# Designing a minibinder against an EthD domain-containing protein

The target was an EthD domain-containing protein from Actinomycetes, possibly one domain of a longer chain.

Target sequence: MKLVILYTKPDDINAFEAHYGNVHIPLVEALPGLQRWNSARVTDAADGGEHTLHRITELHFTDPTSIQAALRSPQGRATGRDFRQIAPPGSRMFTATPGT

Starting binder, 63 residues: DPNLDEDELFDRAWRVLFRILRREARRRGEDDEEATWLETFWTLDAIEDRYGEDGFRAVIALA

In silico complex, binder last:
Amino acid sequence: MKLVILYTKPDDINAFEAHYGNVHIPLVEALPGLQRWNSARVTDAADGGEHTLHRITELHFTDPTSIQAALRSPQGRATGRDFRQIAPPGSRMFTATPGT
Amino acid sequence: DPNLDEDELFDRAWRVLFRILRREARRRGEDDEEATWLETFWTLDAIEDRYGEDGFRAVIALA
Repeated sequence: MKLVILYTKPDDINAFEAHYGNVHIPLVEALPGLQRWNSARVTDAADGGEHTLHRITELHFTDPTSIQAALRSPQGRATGRDFRQIAPPGSRMFTATPGT
Repeated sequence: DPNLDEDELFDRAWRVLFRILRREARRRGEDDEEATWLETFWTLDAIEDRYGEDGFRAVIALA
């Protein structure tokens, strides 16, 4: 089970990346029950007048109960507060299971 | 450790709000528990942003 976060392009990419790496990631790494995470910047965007994604992050948990525990934790609250501060408009979060 | 009461208020507010939202989702025929976790999380985050810790107390009072 994983949490998937899609960030849209920020107004100031360098400021976003500095905060993300220095502040947001340490908060994510403190989440209880987190097994691993990965994050990547989006390299290709076709500009058709729609939102352009900037970064995709995946947070890996053993099971759905571990995700709820993380979200309810003090660390989850702090991470969510920081996400609200940095996530550009149109950024999304959702749960995902591996496909078959 | 100035946030102990704040963290407890959040957890208590979570239990109340999750129960309410899960009941409403079931009434609509929507039994996606993970979606309800995310809705609870972001609703409490928005409440804290607008009302601070008093927002959590207001949610707890709905119980």

The site combined a helical stretch of the target, from Pro64 to Arg84, with strand residues including Met93, Phe94 and Thr95. It offered both nonpolar side chains and positively charged arginines, and the binder faced it mainly with its first two helices. All structures and outcomes here were computed, and none came from an assay.

## 1. D11T+W37S

In the starting binder, Asp11 on helix 1 formed a salt bridge with target Arg72, and Trp37 on helix 2 lay against target Pro64, Ile67 and Gln68. With D11T+W37S, the complex was predicted to be far less stable.

No reliable binding arrangement emerged. Removing a charge and a large ring together plausibly cost both attraction and buried surface. The start remained the running best.

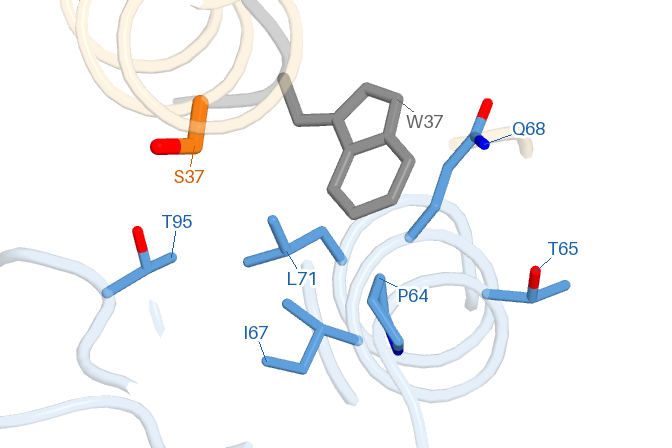
W37S overlaid on the earlier pose, with the old side chain in gray, the new one in orange and target residues, including Pro64, Ile67 and Gln68, in blue. Throughout, dashed lines are the polar contacts of just the one model drawn; the discussion ignores those that don't recur across predictions.

## 2. D49E+E53V

Binder Asp49 rested on target Arg84 and formed a salt bridge with it, while Glu53 on helix 3 had no lasting target contact. The model indicated that D49E+E53V strengthened the interface, making this the running best.

Glu49 still lay against Arg84, without the salt bridge, and Val53 only grazed target Arg77. These contacts did not readily explain the gain.

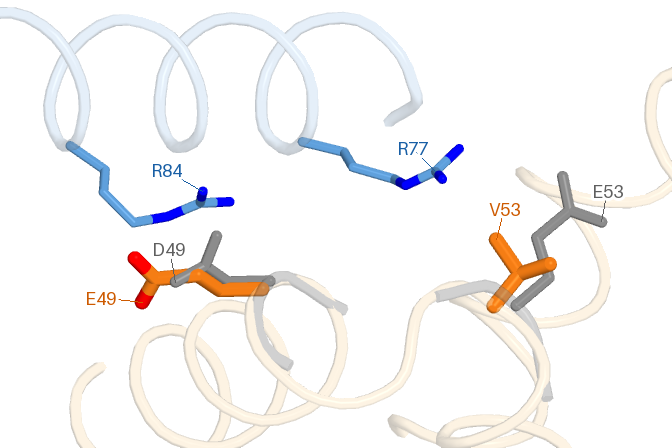
D49E+E53V beside target Arg77 and Arg84.

## 3. F10M+E49D

Binder Phe10 sat against target Arg72 and Arg77, and Glu49 against target Arg84. With F10M+E49D present, the binder's hold was expected to loosen greatly.

The binder could not be placed with confidence. A flat ring may support arginine side chains better than flexible methionine does, although the return to Asp49 could also have contributed.

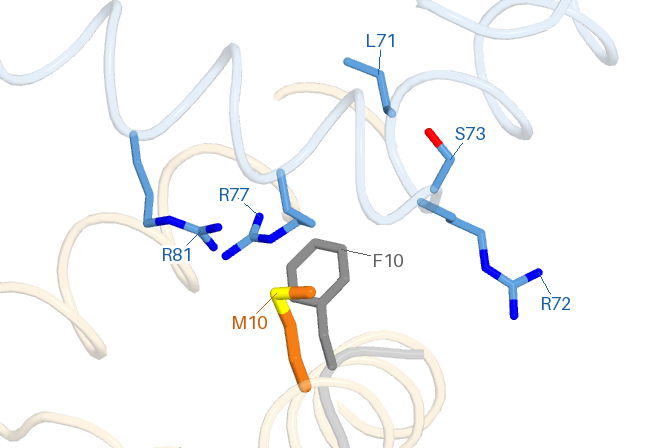
F10M near target Leu71, Arg72 and Arg77.

## 4. D11P+E49D

This variant replaced binder Asp11, the partner of target Arg72, and shortened Glu49 beside target Arg84. Once the binder acquired D11P+E49D, the modelled complex was much less stable.

Asp49 regained its salt bridge, but Pro11 hardly reached Arg72. Binder Glu6 also lost its bridge to target Arg77, and binder Asp7 left target Pro74. Proline lacks the backbone hydrogen needed for helical hydrogen bonding, so it probably disturbed helix 1.

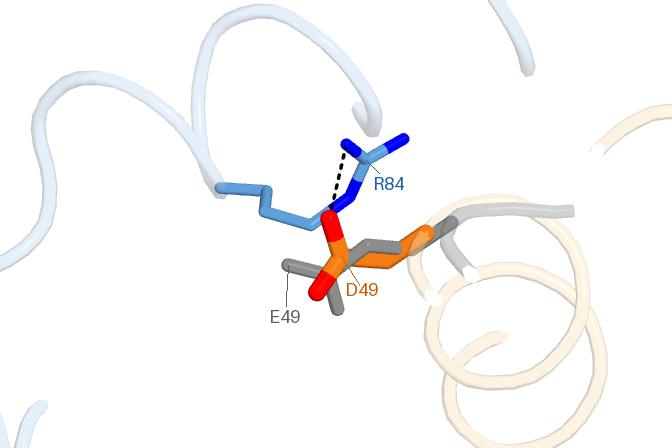
E49D next to target Arg84.

## 5. D11W+L38I

Binder Asp11 paired with target Arg72, while Leu38 covered the target strand at Met93, Phe94 and Thr95. According to the model, D11W+L38I severely weakened the interface.

There was no dependable structure to inspect. Tryptophan replaced a complementary charge with bulk, and isoleucine, which branches closer to the backbone than leucine, may have fitted the strand less well.

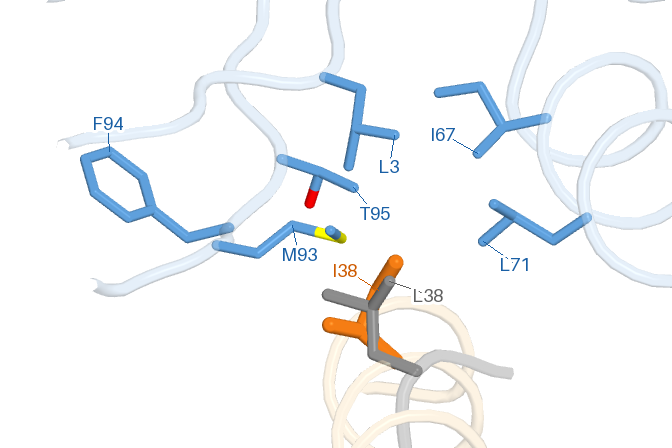
L38I among target residues including Met93, Phe94 and Thr95.

## 6. D45E+E48D

On binder helix 2, Asp45 formed a salt bridge with target Arg84, and Glu48 bridged target Arg77 and Arg81. With D45E+E48D in place, the predicted hold loosened.

Glu45 touched target Gly80 and hydrogen-bonded to the Arg81 backbone, while Asp48 reached only Arg77. Binder Glu49 took over the Arg84 bridge. Total charge was unchanged, which suggested that the reach and placement of the acids mattered.

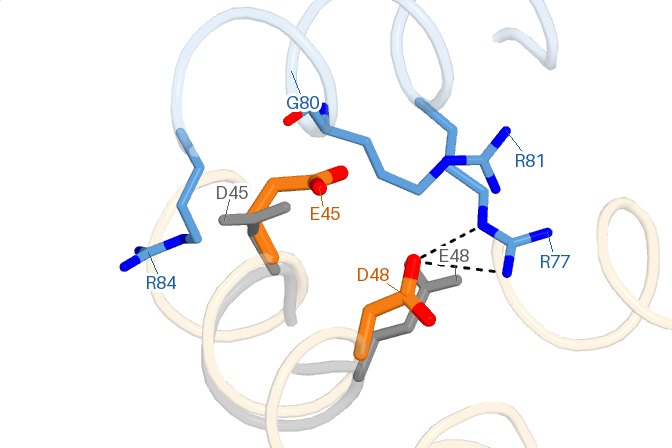
D45E+E48D with target Arg77, Gly80, Arg81 and Arg84.

## 7. R15D+E34W

Binder Arg15 sat near the like charge of target Arg72, and Glu34 touched target Met1 and Thr95. Given R15D+E34W, the complex was computed to be far less stable.

Asp15 gained a salt bridge to Arg72, and Trp34 spread across target Leu3, Ile67, Leu71 and the strand around Met93. However, binder Trp14 lost Leu71, and binder Trp37 lost target Pro64 and Ile67. The new ring seemed to win its contacts by displacing existing packing.

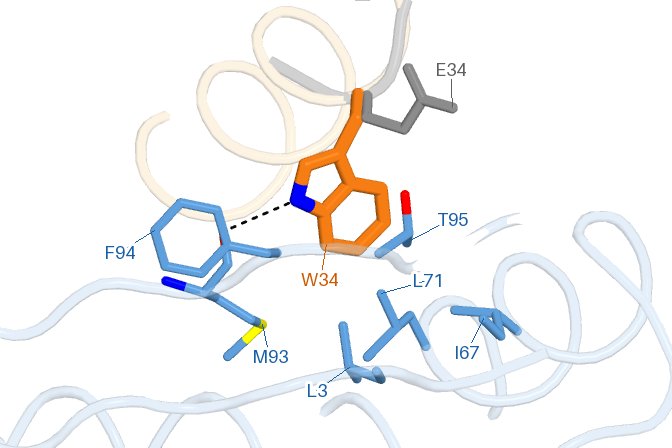
E34W near target Leu3, Ile67, Leu71 and Met93, with the old binder overlaid on the new pose.

## 8. E34M+W37H

Binder Glu34 contacted target Met1 and Thr95, and Trp37 covered target Pro64, Ile67 and Gln68. In the model, E34M+W37H left the interface about as strong as before, so variant 2 stayed the running best.

His37 kept only Gln68, while Met34 reached Pro64, Ile67 and Thr95. Methionine may have compensated by covering surface that the smaller ring vacated.

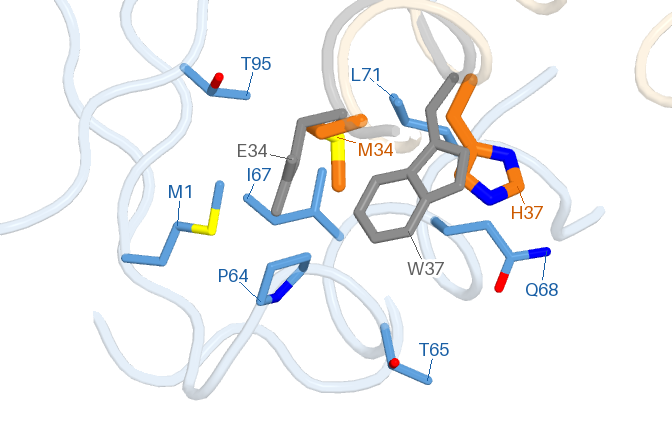
E34M+W37H beside target Pro64, Ile67, Gln68 and Thr95.

## 9. F41L+E48W

Binder Phe41 lay over target Leu71, Gly76 and Gly80, and Glu48 paired with target Arg77 and Arg81. With F41L+E48W present, the binder's grip was predicted to slacken sharply.

The model settled on no convincing complex. Glycines leave a helix surface open for a broad ring, which leucine may have covered poorly, and tryptophan could not replace the salt bridges of Glu48.

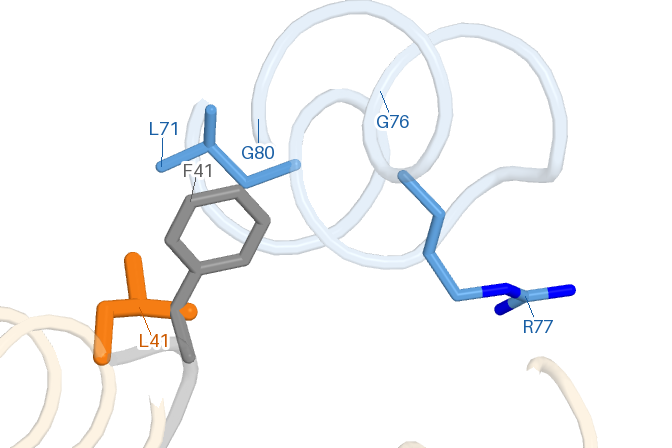
F41L near target Leu71, Gly76 and Gly80.

## 10. F10Y+D45I

Binder Phe10 leaned on target Arg72 and Arg77, and Asp45 made its salt bridge with target Arg84. When the binder acquired F10Y+D45I, the predicted complex became more stable. This became the running best, retaining D49E+E53V.

Tyr10 preserved the ring's packing and added a hydrogen bond to the backbone of target Leu71. Ile45 nestled against target Arg77, Gly80, Arg81 and Arg84. Arginine has a nonpolar stem beneath its charged tip, and covering those stems may have outweighed the lost bridge. Either substitution, or both, could have supplied the gain.

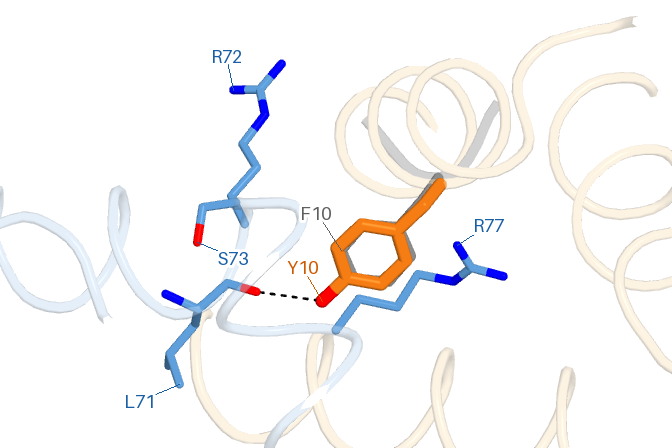
F10Y with target Leu71, Arg72, Ser73 and Arg77.

## 11. D7F+F41V

Binder Asp7 touched target Pro74 and paired with target Arg77, while Phe41 covered target Leu71, Gly76 and Gly80. The model indicated that D7F+F41V greatly weakened the interface.

Phe7 kept Pro74 without the salt bridge, and Val41 reached only Leu71. Binder Ile45 also lost Arg77. Valine was probably too short to span the glycine surface, and the missing charge may have added to the cost.

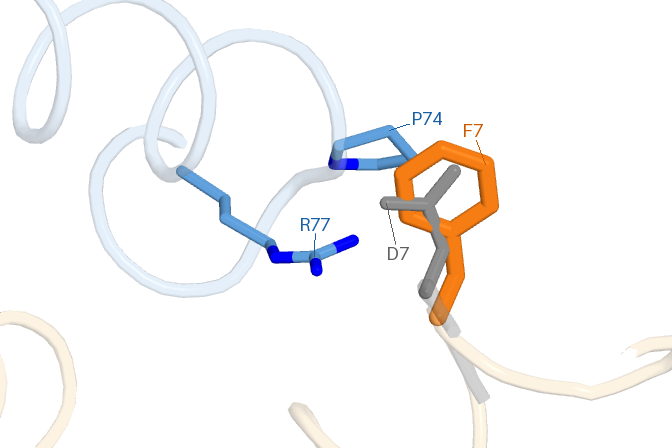
D7F beside target Pro74 and Arg77.

## 12. Y10E+F41V

Binder Tyr10 lay against target Arg72 and Arg77 and hydrogen-bonded to target Leu71, which binder Phe41 touched along with the glycines. With Y10E+F41V in place, the hold was expected to be far looser.

The binder's placement was uncertain. An acid near arginines might seem attractive, but it apparently could not make up for removing both aromatic rings.

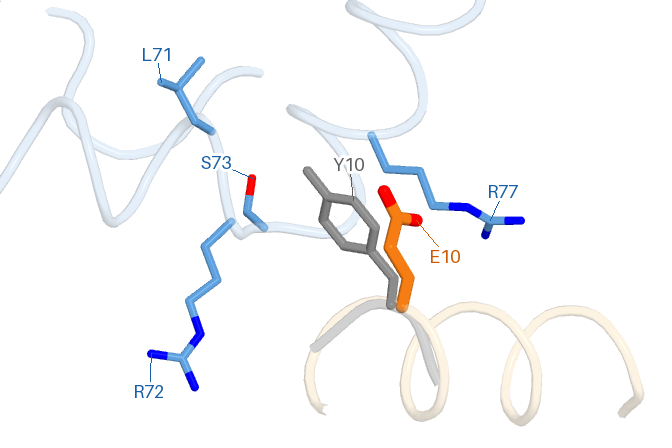
Y10E overlaid on the earlier pose, near target Leu71, Arg72 and Arg77.

## 13. W14E+F41W

Binder Trp14 hydrogen-bonded to target Gln68 and covered Gln68, Leu71 and Arg72, while Phe41 occupied the target's Leu71 and glycine surface. With W14E+F41W, the computed stability of the complex fell steeply.

Glu14 made only a salt bridge to Arg72. Trp41 reached target Met93 and hydrogen-bonded to the Leu71 backbone, while binder Tyr10 lost its own bond there. Binder Glu6 and Asp7 also lost contacts, suggesting that the redistributed bulk unsettled helix 1.

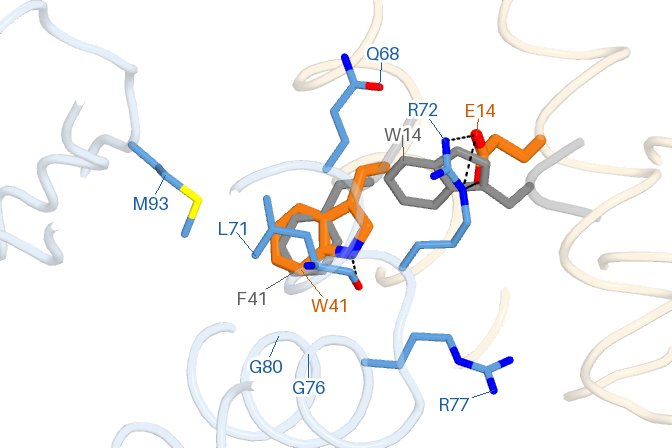
W14E+F41W among target Gln68, Leu71, Arg72, Gly80 and Met93.

## 14. E34W+E49D

In the running best, binder Glu34 touched target Met1 and Pro64, and Glu49 now formed a salt bridge with target Arg84. According to the model, E34W+E49D weakened the interface.

Asp49 kept the bridge, and Trp34 met target Ile67 and Thr95. Binder Trp14, Trp37 and Leu38 lost packing against target Gln68, Pro64 and Phe94, respectively. As in variant 7, tryptophan may have crowded its neighbors.

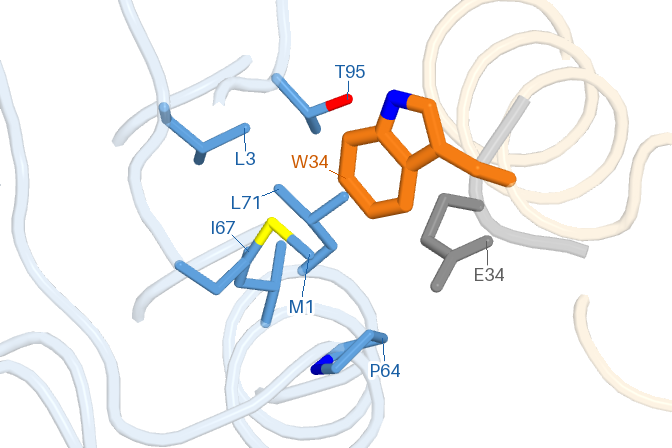
E34W near target Met1, Pro64, Ile67 and Thr95.

## 15. E6F+D11S

Binder Glu6 and Asp11 formed salt bridges with target Arg77 and Arg72, respectively. With E6F+D11S present, the modelled hold loosened.

Phe6 rested against Arg77, and Ser11 hydrogen-bonded to Arg72. Both arginines stayed engaged, but the neutral contacts were probably worth less than the charge pairs they replaced.

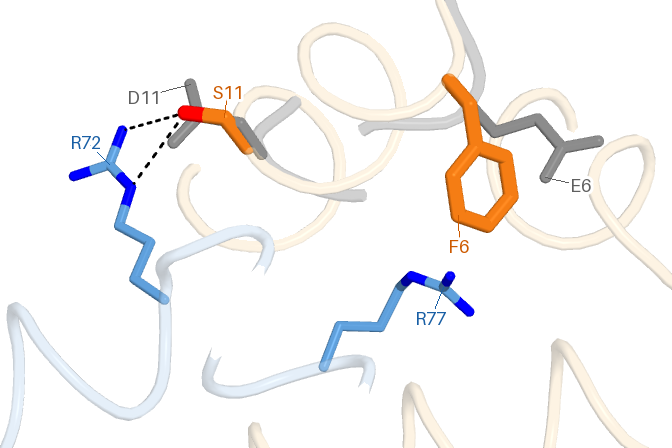
E6F+D11S with target Arg72 and Arg77.

## 16. E48R+E49R

Binder Glu48 paired with target Arg77 and Arg81, and Glu49 with target Arg84. Given E48R+E49R, the complex was predicted to be much less stable.

No trustworthy bound structure resulted. Repulsion was the likely cause, since both substitutions put positive charge opposite an already positive patch.

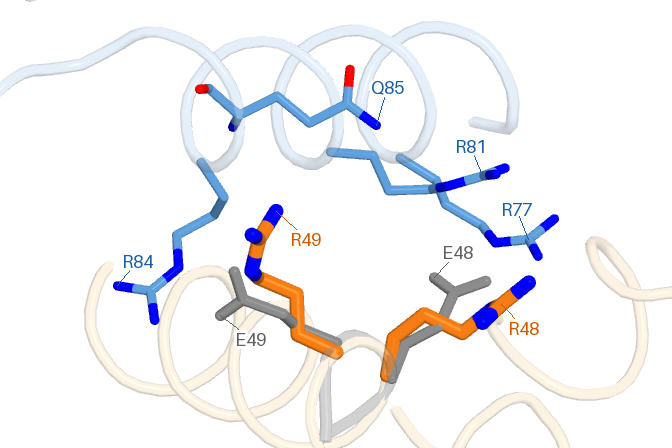
E48R+E49R overlaid on the earlier pose, near target Arg77, Arg81 and Arg84.

## 17. W14Q+E34H

Binder Trp14 spanned target Gln68, Leu71 and Arg72, and Glu34 touched target Met1 and Pro64. The model gave a weaker interface for W14Q+E34H.

Gln14 hydrogen-bonded to the Leu71 backbone but lay only against Arg72. His34 kept the earlier contacts and added target Thr95, while binder Leu38 lost target Phe94. Losing tryptophan's broad face was a plausible cause, consistent with variant 13.

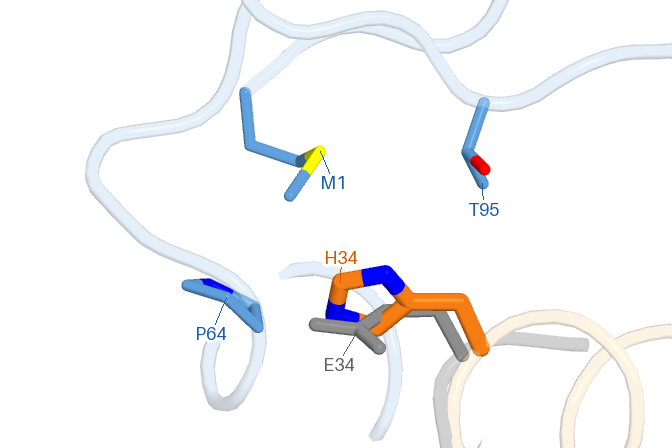
E34H beside target Met1, Pro64 and Thr95.

## 18. D5T+W37M

Binder Asp5 sat in a loop without persistent target contact, and Trp37 rested on target Pro64 and Gln68. With D5T+W37M in place, the binder's hold was predicted to tighten, and both substitutions were kept.

Thr5 likewise made no lasting contact, while Met37 settled against target Ile67 and Gln68. Flexible methionine may have fitted this surface better than a rigid ring, although an indirect effect of Thr5 could not be excluded.

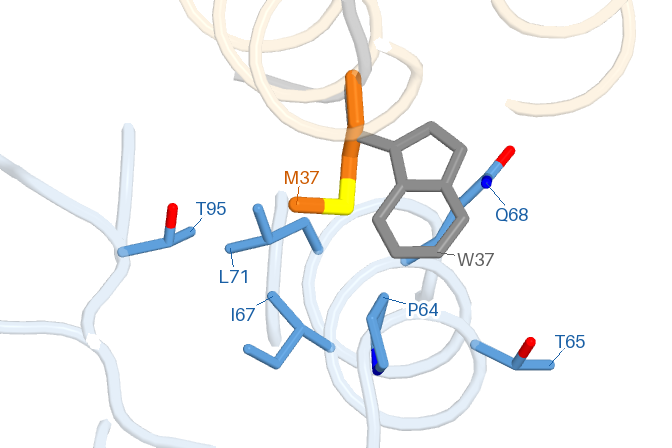
W37M near target Pro64, Ile67 and Gln68.

## The overall best and what the predictions favored

Variant 18 was the overall best, carrying D5T+F10Y+W37M+D45I+D49E+E53V. Its interface was modelled with confidence, and its predicted binding was far better than that of the start.

Final sequence: DPNLTEDELYDRAWRVLFRILRREARRRGEDDEEATMLETFWTLIAIEERYGVDGFRAVIALA

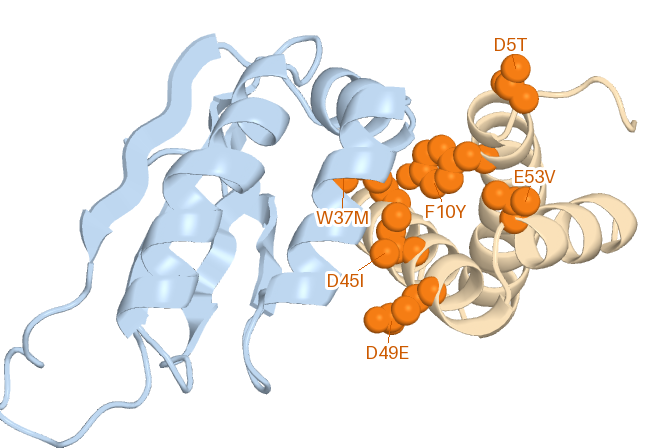
The whole final complex, with the target in pale blue, the binder in pale orange and side chains that differ from the start as orange spheres.

Substitutions always came in pairs, so preferences at single positions remained inferences. The predictions favored an aromatic center on the binder: Tyr10 against target Arg72 and Arg77 with a hydrogen bond to the Leu71 backbone, Trp14 across target Gln68, Leu71 and Arg72, and Phe41 over target Leu71 and Gly80. Nonpolar binder side chains extended that center, with Met37 on target Ile67, Leu38 on the strand and Ile45 among the arginine stems. Binder Trp42 covered target Phe83 and Met93 but was never varied.

Around this packing, the predictions favored binder acids facing target arginines: Glu6 and Asp7 for Arg77, Asp11 for Arg72, Glu48 for Arg77 and Arg81, and Glu49 for Arg84. They disfavored variants that removed the rings at binder positions 10 or 14, made Phe41 smaller or larger, or put tryptophan at 34. The other changes to avoid were replacing Asp11 with proline or another neutral residue, and shortening the acids or reversing the charges at 48 and 49.